The surface this nanobody covers on its target, a barrier-to-autointegration factor-like protein from Eupercaria, is a patch of helices with the chain's N-terminus lying alongside. It offers several lysines, a histidine and a tryptophan. All structures and binding effects here come from computation, not measurement.

Target sequence: MWTMTKKHRDFVSEPMGHKSVRDLPGIGDVLGRKLGSQGFNKASDLLAKFLQLTQDHERFIEWLKVNVGANAHKAKLCTQCLQDWCDNNL

Starting nanobody: AVQLQASGGGFVQPGGSLRLSCAASGFTDNIVVMGWFRQAPGKEREFVSYIEIDDGDKYYEDSVKGRFTISRDNSKNTVYLQMNSLRAEDTATYYCAADDENSVTLNFFDYWGQGTQVTVSS

The predicted pose of the binder on its target:
Amino acid sequence: MWTMTKKHRDFVSEPMGHKSVRDLPGIGDVLGRKLGSQGFNKASDLLAKFLQLTQDHERFIEWLKVNVGANAHKAKLCTQCLQDWCDNNL
Amino acid sequence: AVQLQASGGGFVQPGGSLRLSCAASGFTDNIVVMGWFRQAPGKEREFVSYIEIDDGDKYYEDSVKGRFTISRDNSKNTVYLQMNSLRAEDTATYYCAADDENSVTLNFFDYWGQGTQVTVSS
């Protein structure tokens, strides 16, 4: 089984609250700035987008790739983390 | 398609070292990560290490940090896993794996090589 990173485990084990988009795996300073310029500053903003896309993994991954410039691996890391958070909390 | 060939396994005593190689061939231009997994008999396959191709960021499973080092030679489309201070618990079949830019599902590491056996025993 693929074991996710510490960043992933830390994110899903805590309340989302005021966490930044940069607290999500796959989202560092570069992607975080691009997200911020589009109004996505908090992790909850990205969660809202993920829910808007009906938790459709391929659509959200493509949105991150096309609109944010994430590579496929980084987009999948972020998407999996949001899905796991949703599975535990919704 | 991408083909991955793992090599460099063998028999080694505890405390010893081995270096694994994984050569990628075929349509390799879109590979974004390459890495290593391992599976002991009767156990689930577990993550060992991976490297991001573009920025060189490296990731390790906690039990191998400080003992294993992943590296990449871009000119040869090859990644290496330097395994030092080997323990009996490291005995497993080691698999090379890769992902490319066209992957849009949550199936991480779409390409897999044949395994190479690492046996650590006195």

Numbering runs sequentially along each chain, without an antibody scheme. At the start, the binder's framework meets target W2, CDR2 reaches target H73 and K74, and CDR3 lies across the helices around target K76. Every substitution is made in the binder, on the best version so far, called the working design.

What is the expected outcome of D55->G with S103->R? D55 forms a salt bridge with target K74, and S103 hydrogen bonds to target K76. Binding is probably much diminished, and no reliable pose emerges. Removing an acid and adding a positive charge could each be costly beside lysines.

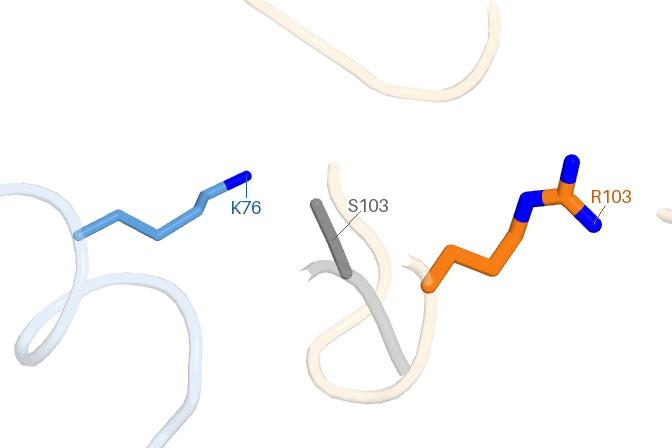
S103->R overlaid on the earlier pose near target K76, with the old side chain gray, the new one orange and the target blue. Throughout, dashed lines are the polar contacts of just the one model drawn; the discussion ignores those that don't recur across predictions.

Does E101->L with V104->L tend to improve or spoil binding? E101 pairs with target K65 and contacts N71 and A72, while V104 rests against target E58 and I61. The pair is predicted to spoil it badly, leaving the binder's placement uncertain. Leucine cannot reproduce the polar bonds of E101's side chain, a plausible cause.

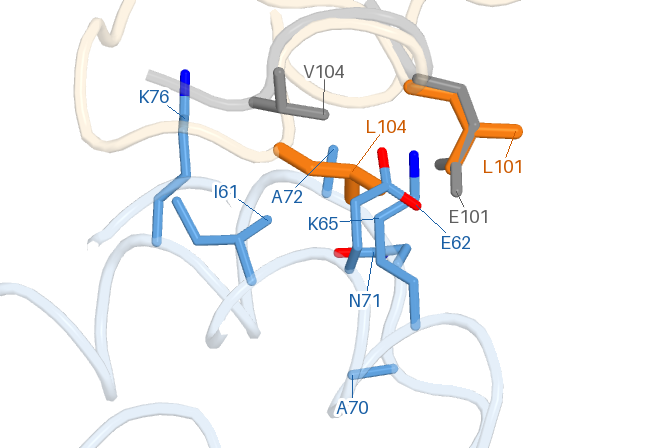
E101->L and V104->L overlaid on the earlier pose, near target I61, K65, N71 and A72.

Does T28->P, at a CDR1 position with no steady target contact, leave less affinity? Yes, far less is predicted, with no settled pose. Contacts do not explain this, though proline may distort the loop.

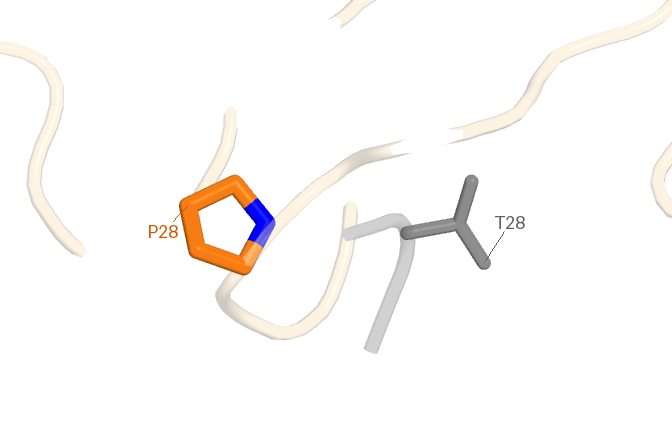
T28->P overlaid on the earlier pose, with no target residue close enough to draw.

What should we expect from V32->Q, where the valine only grazes target H73? Probably much weaker binding. The variant finds no convincing position, perhaps because a longer, polar side chain disturbs CDR1.

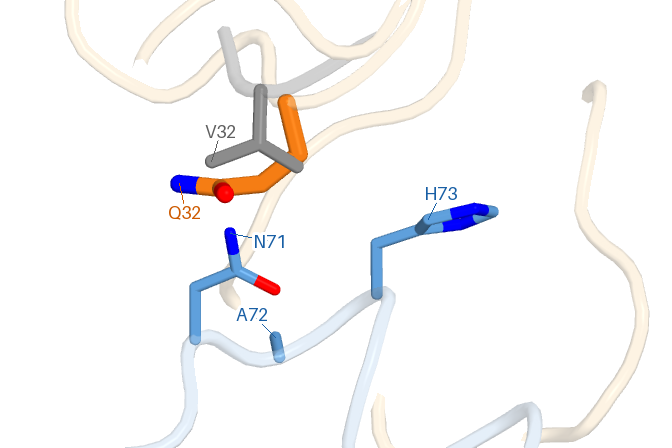
V32->Q beside target N71, A72 and H73.

Do N107->W and F108->E help or hurt? N107 makes a backbone hydrogen bond with target K76, and F108 nestles among target W2, H73, K76 and L77. They hurt predicted binding severely, and no dependable complex forms. Burying a charge in place of the ring looks costly, though the bulky tryptophan may contribute.

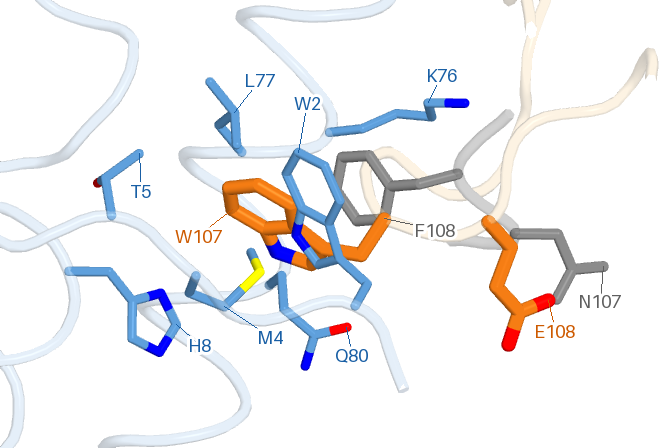
N107->W and F108->E overlaid on the earlier pose, near target W2, K76 and L77.

Does affinity fall with E52->Q, which replaces a salt bridge partner of target K74? Yes, predicted affinity falls steeply, and the pose becomes uncertain. Glutamine is nearly the same shape as glutamate, so the negative charge is probably what matters.

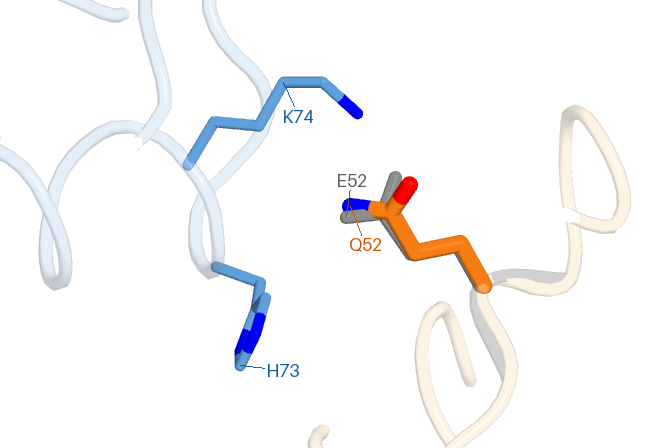
E52->Q overlaid on the earlier pose, near target H73 and K74.

What is the likely result of Y50->A, D99->S and L106->F together? Y50 contacts target W2 and H73, D99 pairs with target K76, and L106 sits among target H57, K76, T79 and Q80. Binding is probably far weaker, with no clear docking arrangement. A lost ring, a lost charge or crowding could each be responsible.

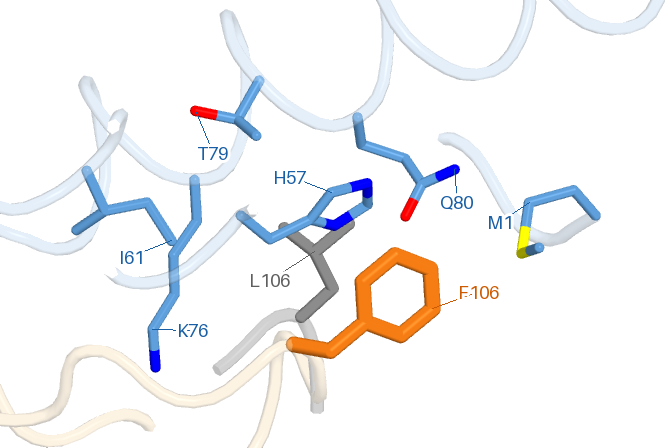
L106->F among target H57, K76, T79 and Q80.

Does D99->E with S103->N tend to improve or spoil binding? Both original residues engage target K76, through a salt bridge and a hydrogen bond respectively. The pair is predicted to improve it, and this variant becomes the working design. E99 keeps the bridge and also touches and hydrogen bonds to target H73. N103 makes a backbone hydrogen bond with target K76, while binder E101 loses its packing against target K65. Glutamate's extra reach may explain the gain, but neither substitution is tested alone.

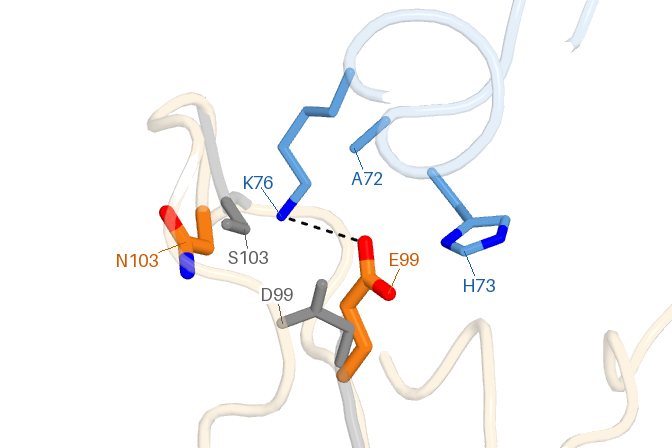
D99->E and S103->N beside target A72, H73 and K76.

Does V104->L alone, replacing the valine against target E58 and I61, retain less affinity than the working design? No, predicted affinity is about the same, and valine stays. Leucine still meets target I61, and binder T105 gains a backbone hydrogen bond with target K76, but binder E101 loses its bonds to target K65 and A72. These changes may offset one another.

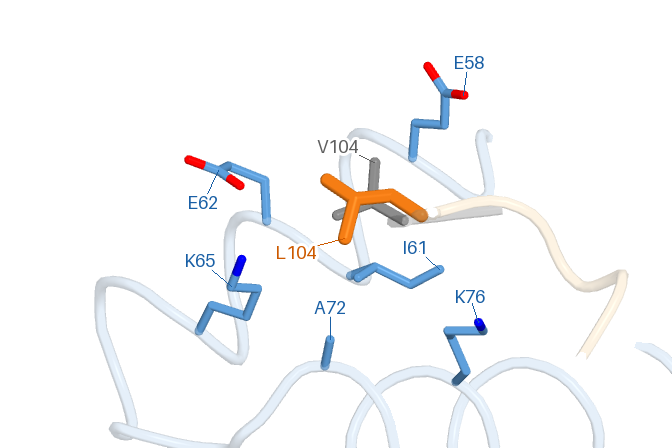
V104->L near target E58, I61, E62 and K65.

What is the expected effect of F108->I, at the ring lodged among target W2, H73, K76 and L77? Probably greatly diminished binding. Isoleucine keeps only target W2 and L77. New framework contacts appear, but binder Y50 loses target W2 and binder E101 loses its bonds to target K65. Being hydrophobic seems insufficient here, as spanning the site likely takes a broad ring.

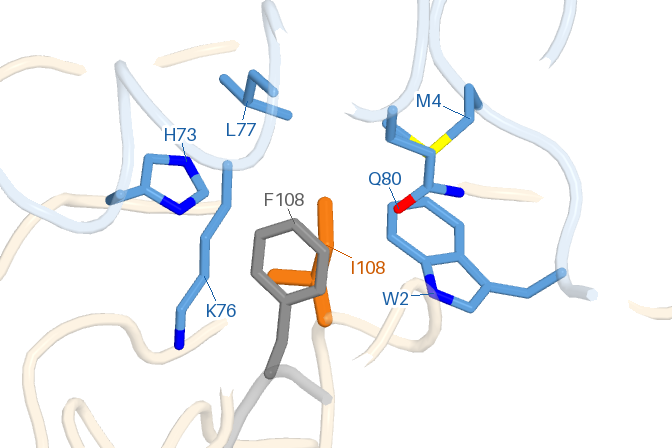
F108->I among target W2, H73, K76 and L77.

Do M34->R, D57->E and N102->R strengthen or weaken binding? D57 forms a salt bridge with target K74, while the other two make no lasting target contact. They are predicted to strengthen it, and all three enter the working design. Neither arginine steadily engages the target, and E57 only brushes target K74, so the contacts leave the gain unexplained.

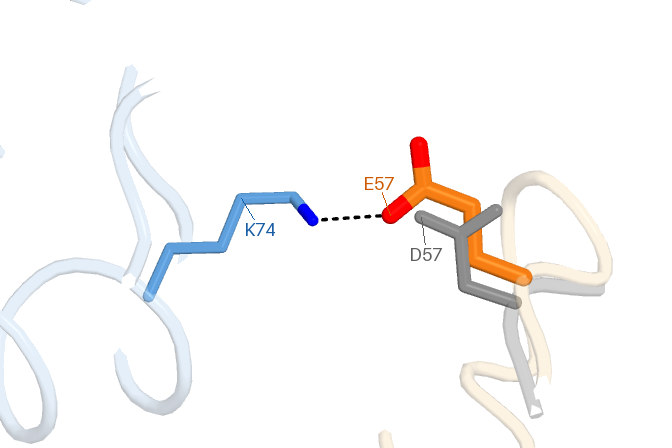
D57->E beside target K74.

Is affinity lower with E57->D, R102->S and N103->S? E57 skims target K74, R102 has no regular target partner, and N103 makes a backbone hydrogen bond with target K76. Yes, it is predicted to be much lower. D57 and S102 change little at the interface, while S103 loses the bond and only grazes target A72 and K76. That loss may matter, although the effects cannot be separated.

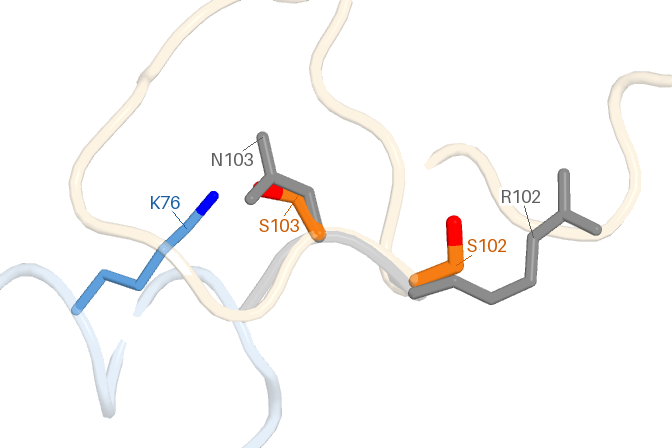
N103->S and R102->S near target K76.

What should follow from D55->Q with F108->I? D55 pairs with target K74, and F108 spans target W2, H73, K76 and L77. Probably a large loss of binding. Q55 has no steady target contact, I108 keeps only target K76 and L77, and binder E101 loses its salt bridge with target K65. Isoleucine already fares poorly alone, so the cost of neutralizing D55 remains unclear.

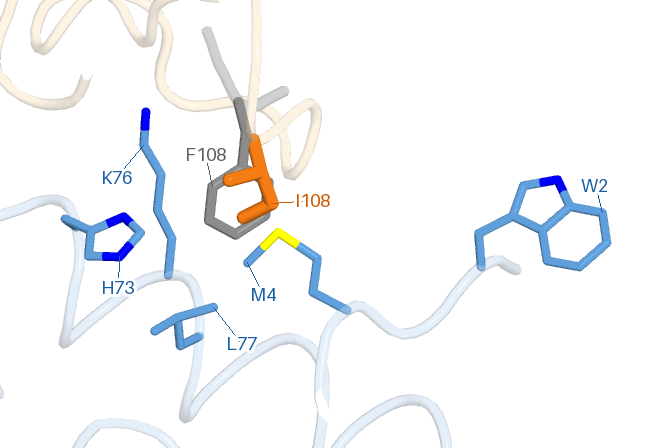
F108->I with target W2, H73, K76 and L77.

Do Y59->F, V104->L and N107->S tend to improve or spoil binding? Y59 lightly touches target K74, V104 meets target E58 and I61, and N107 has a backbone hydrogen bond with target K76. In the prediction they seem to do neither, and none is kept. F59 has no steady target contact, L104 meets target I61 and K65, and S107 preserves the bond, plausibly because backbone bonding depends little on the side chain.

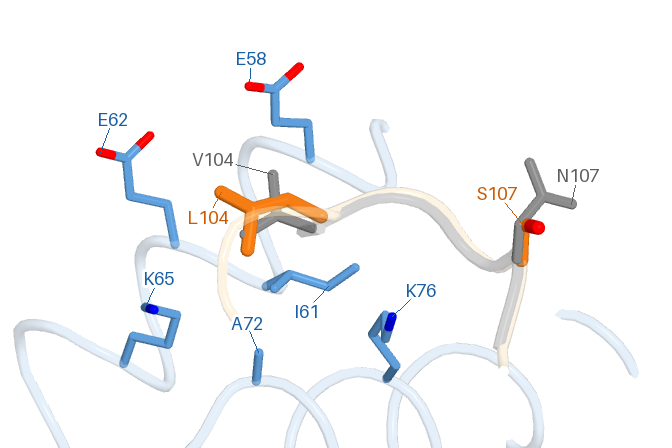
V104->L and N107->S near target I61, K65 and K76.

Does the E101->D variant retain less affinity? E101 forms a salt bridge with target K65, lies against target N71 and A72, and hydrogen bonds to the latter's backbone. No, it is predicted to hold more, and it becomes the working design. D101 keeps the bridge, the hydrogen bond and the N71 contact, and adds a backbone hydrogen bond with target K65. Binder V32 and D54 now reach target N71, and binder V104 meets target E62. The shorter acid may draw the loops closer.

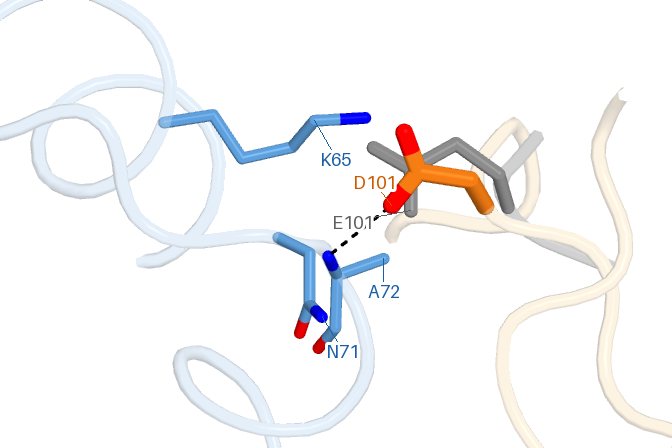
E101->D beside target K65, N71 and A72.

What is expected of V104->L now that the valine rests on target I61 and E62? Probably unchanged binding, so valine stays. Leucine adds target E58 and K65, but binder V32 loses target N71 and binder L106 loses target I61. Extra bulk seems merely to redistribute the packing.

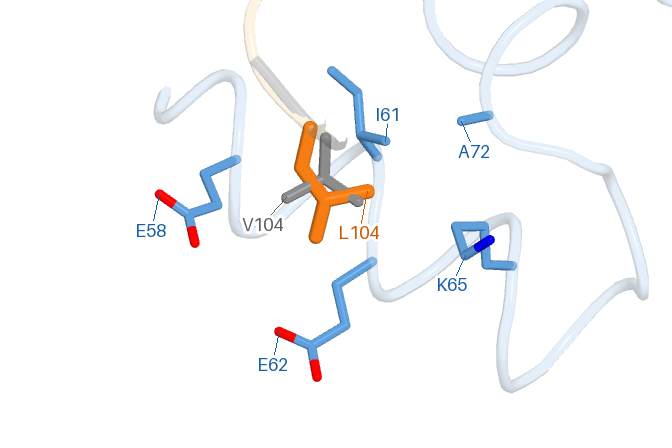
V104->L among target E58, I61, E62 and K65.

Does V33->H with L106->T help or harm binding? V33 leans on target H73, and L106 fits among target H57, I61, K76, T79 and Q80. The predicted harm is large, with no trustworthy pose. Threonine may be too small and polar for the leucine's niche, or histidine may crowd target H73.

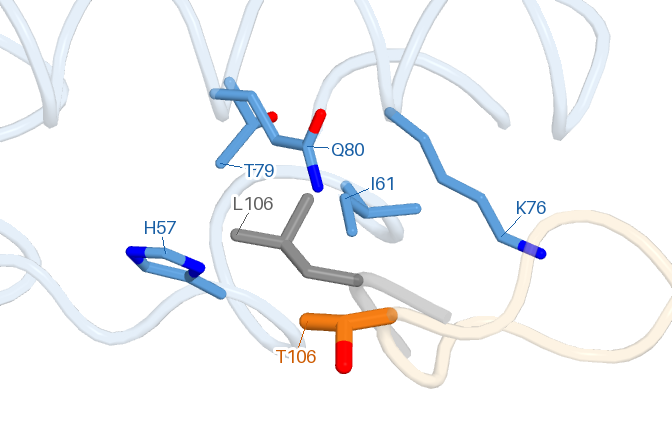
L106->T among target H57, I61, K76, T79 and Q80.

The best design overall carries M34->R, D57->E, D99->E, E101->D, N102->R and S103->N. It is predicted to bind far better than the start, with a confidently modelled interface.

Final nanobody: AVQLQASGGGFVQPGGSLRLSCAASGFTDNIVVRGWFRQAPGKEREFVSYIEIDDGEKYYEDSVKGRFTISRDNSKNTVYLQMNSLRAEDTATYYCAAEDDRNVTLNFFDYWGQGTQVTVSS

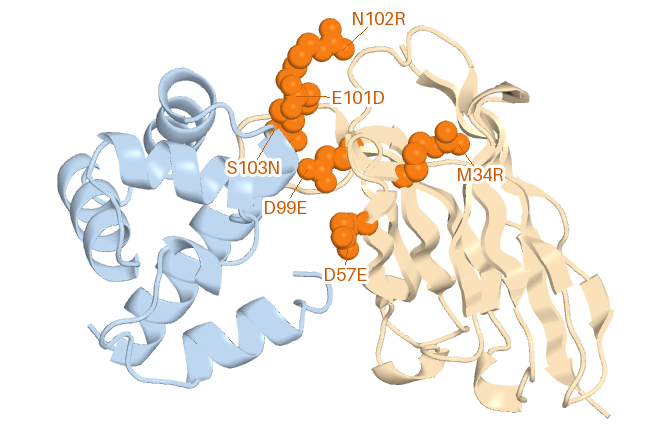
The whole final complex, with the target pale blue, the binder pale orange and side chains that differ from the start as orange spheres.

The predictions favor a binder that answers this target's lysines with acids: E52 and D55 for target K74, E99 for target K76, and D101 for target K65. Length matters too, with aspartate preferred at 101 and glutamate at 99, the latter tested only together with N103. R34, E57 and R102 are favored as a group, for reasons the contacts do not reveal.

They also favor aromatic rings at binder 50 and 108 against target W2 and H73, and leucine at 106 against the helices, though only 108 is tested alone. Binder 104 accepts valine or leucine. The changes to avoid are neutralizing E52, trading the ring of F108 for a smaller side chain, and putting proline at 28 or glutamine at 32 in CDR1, even though those positions start with little or no target contact.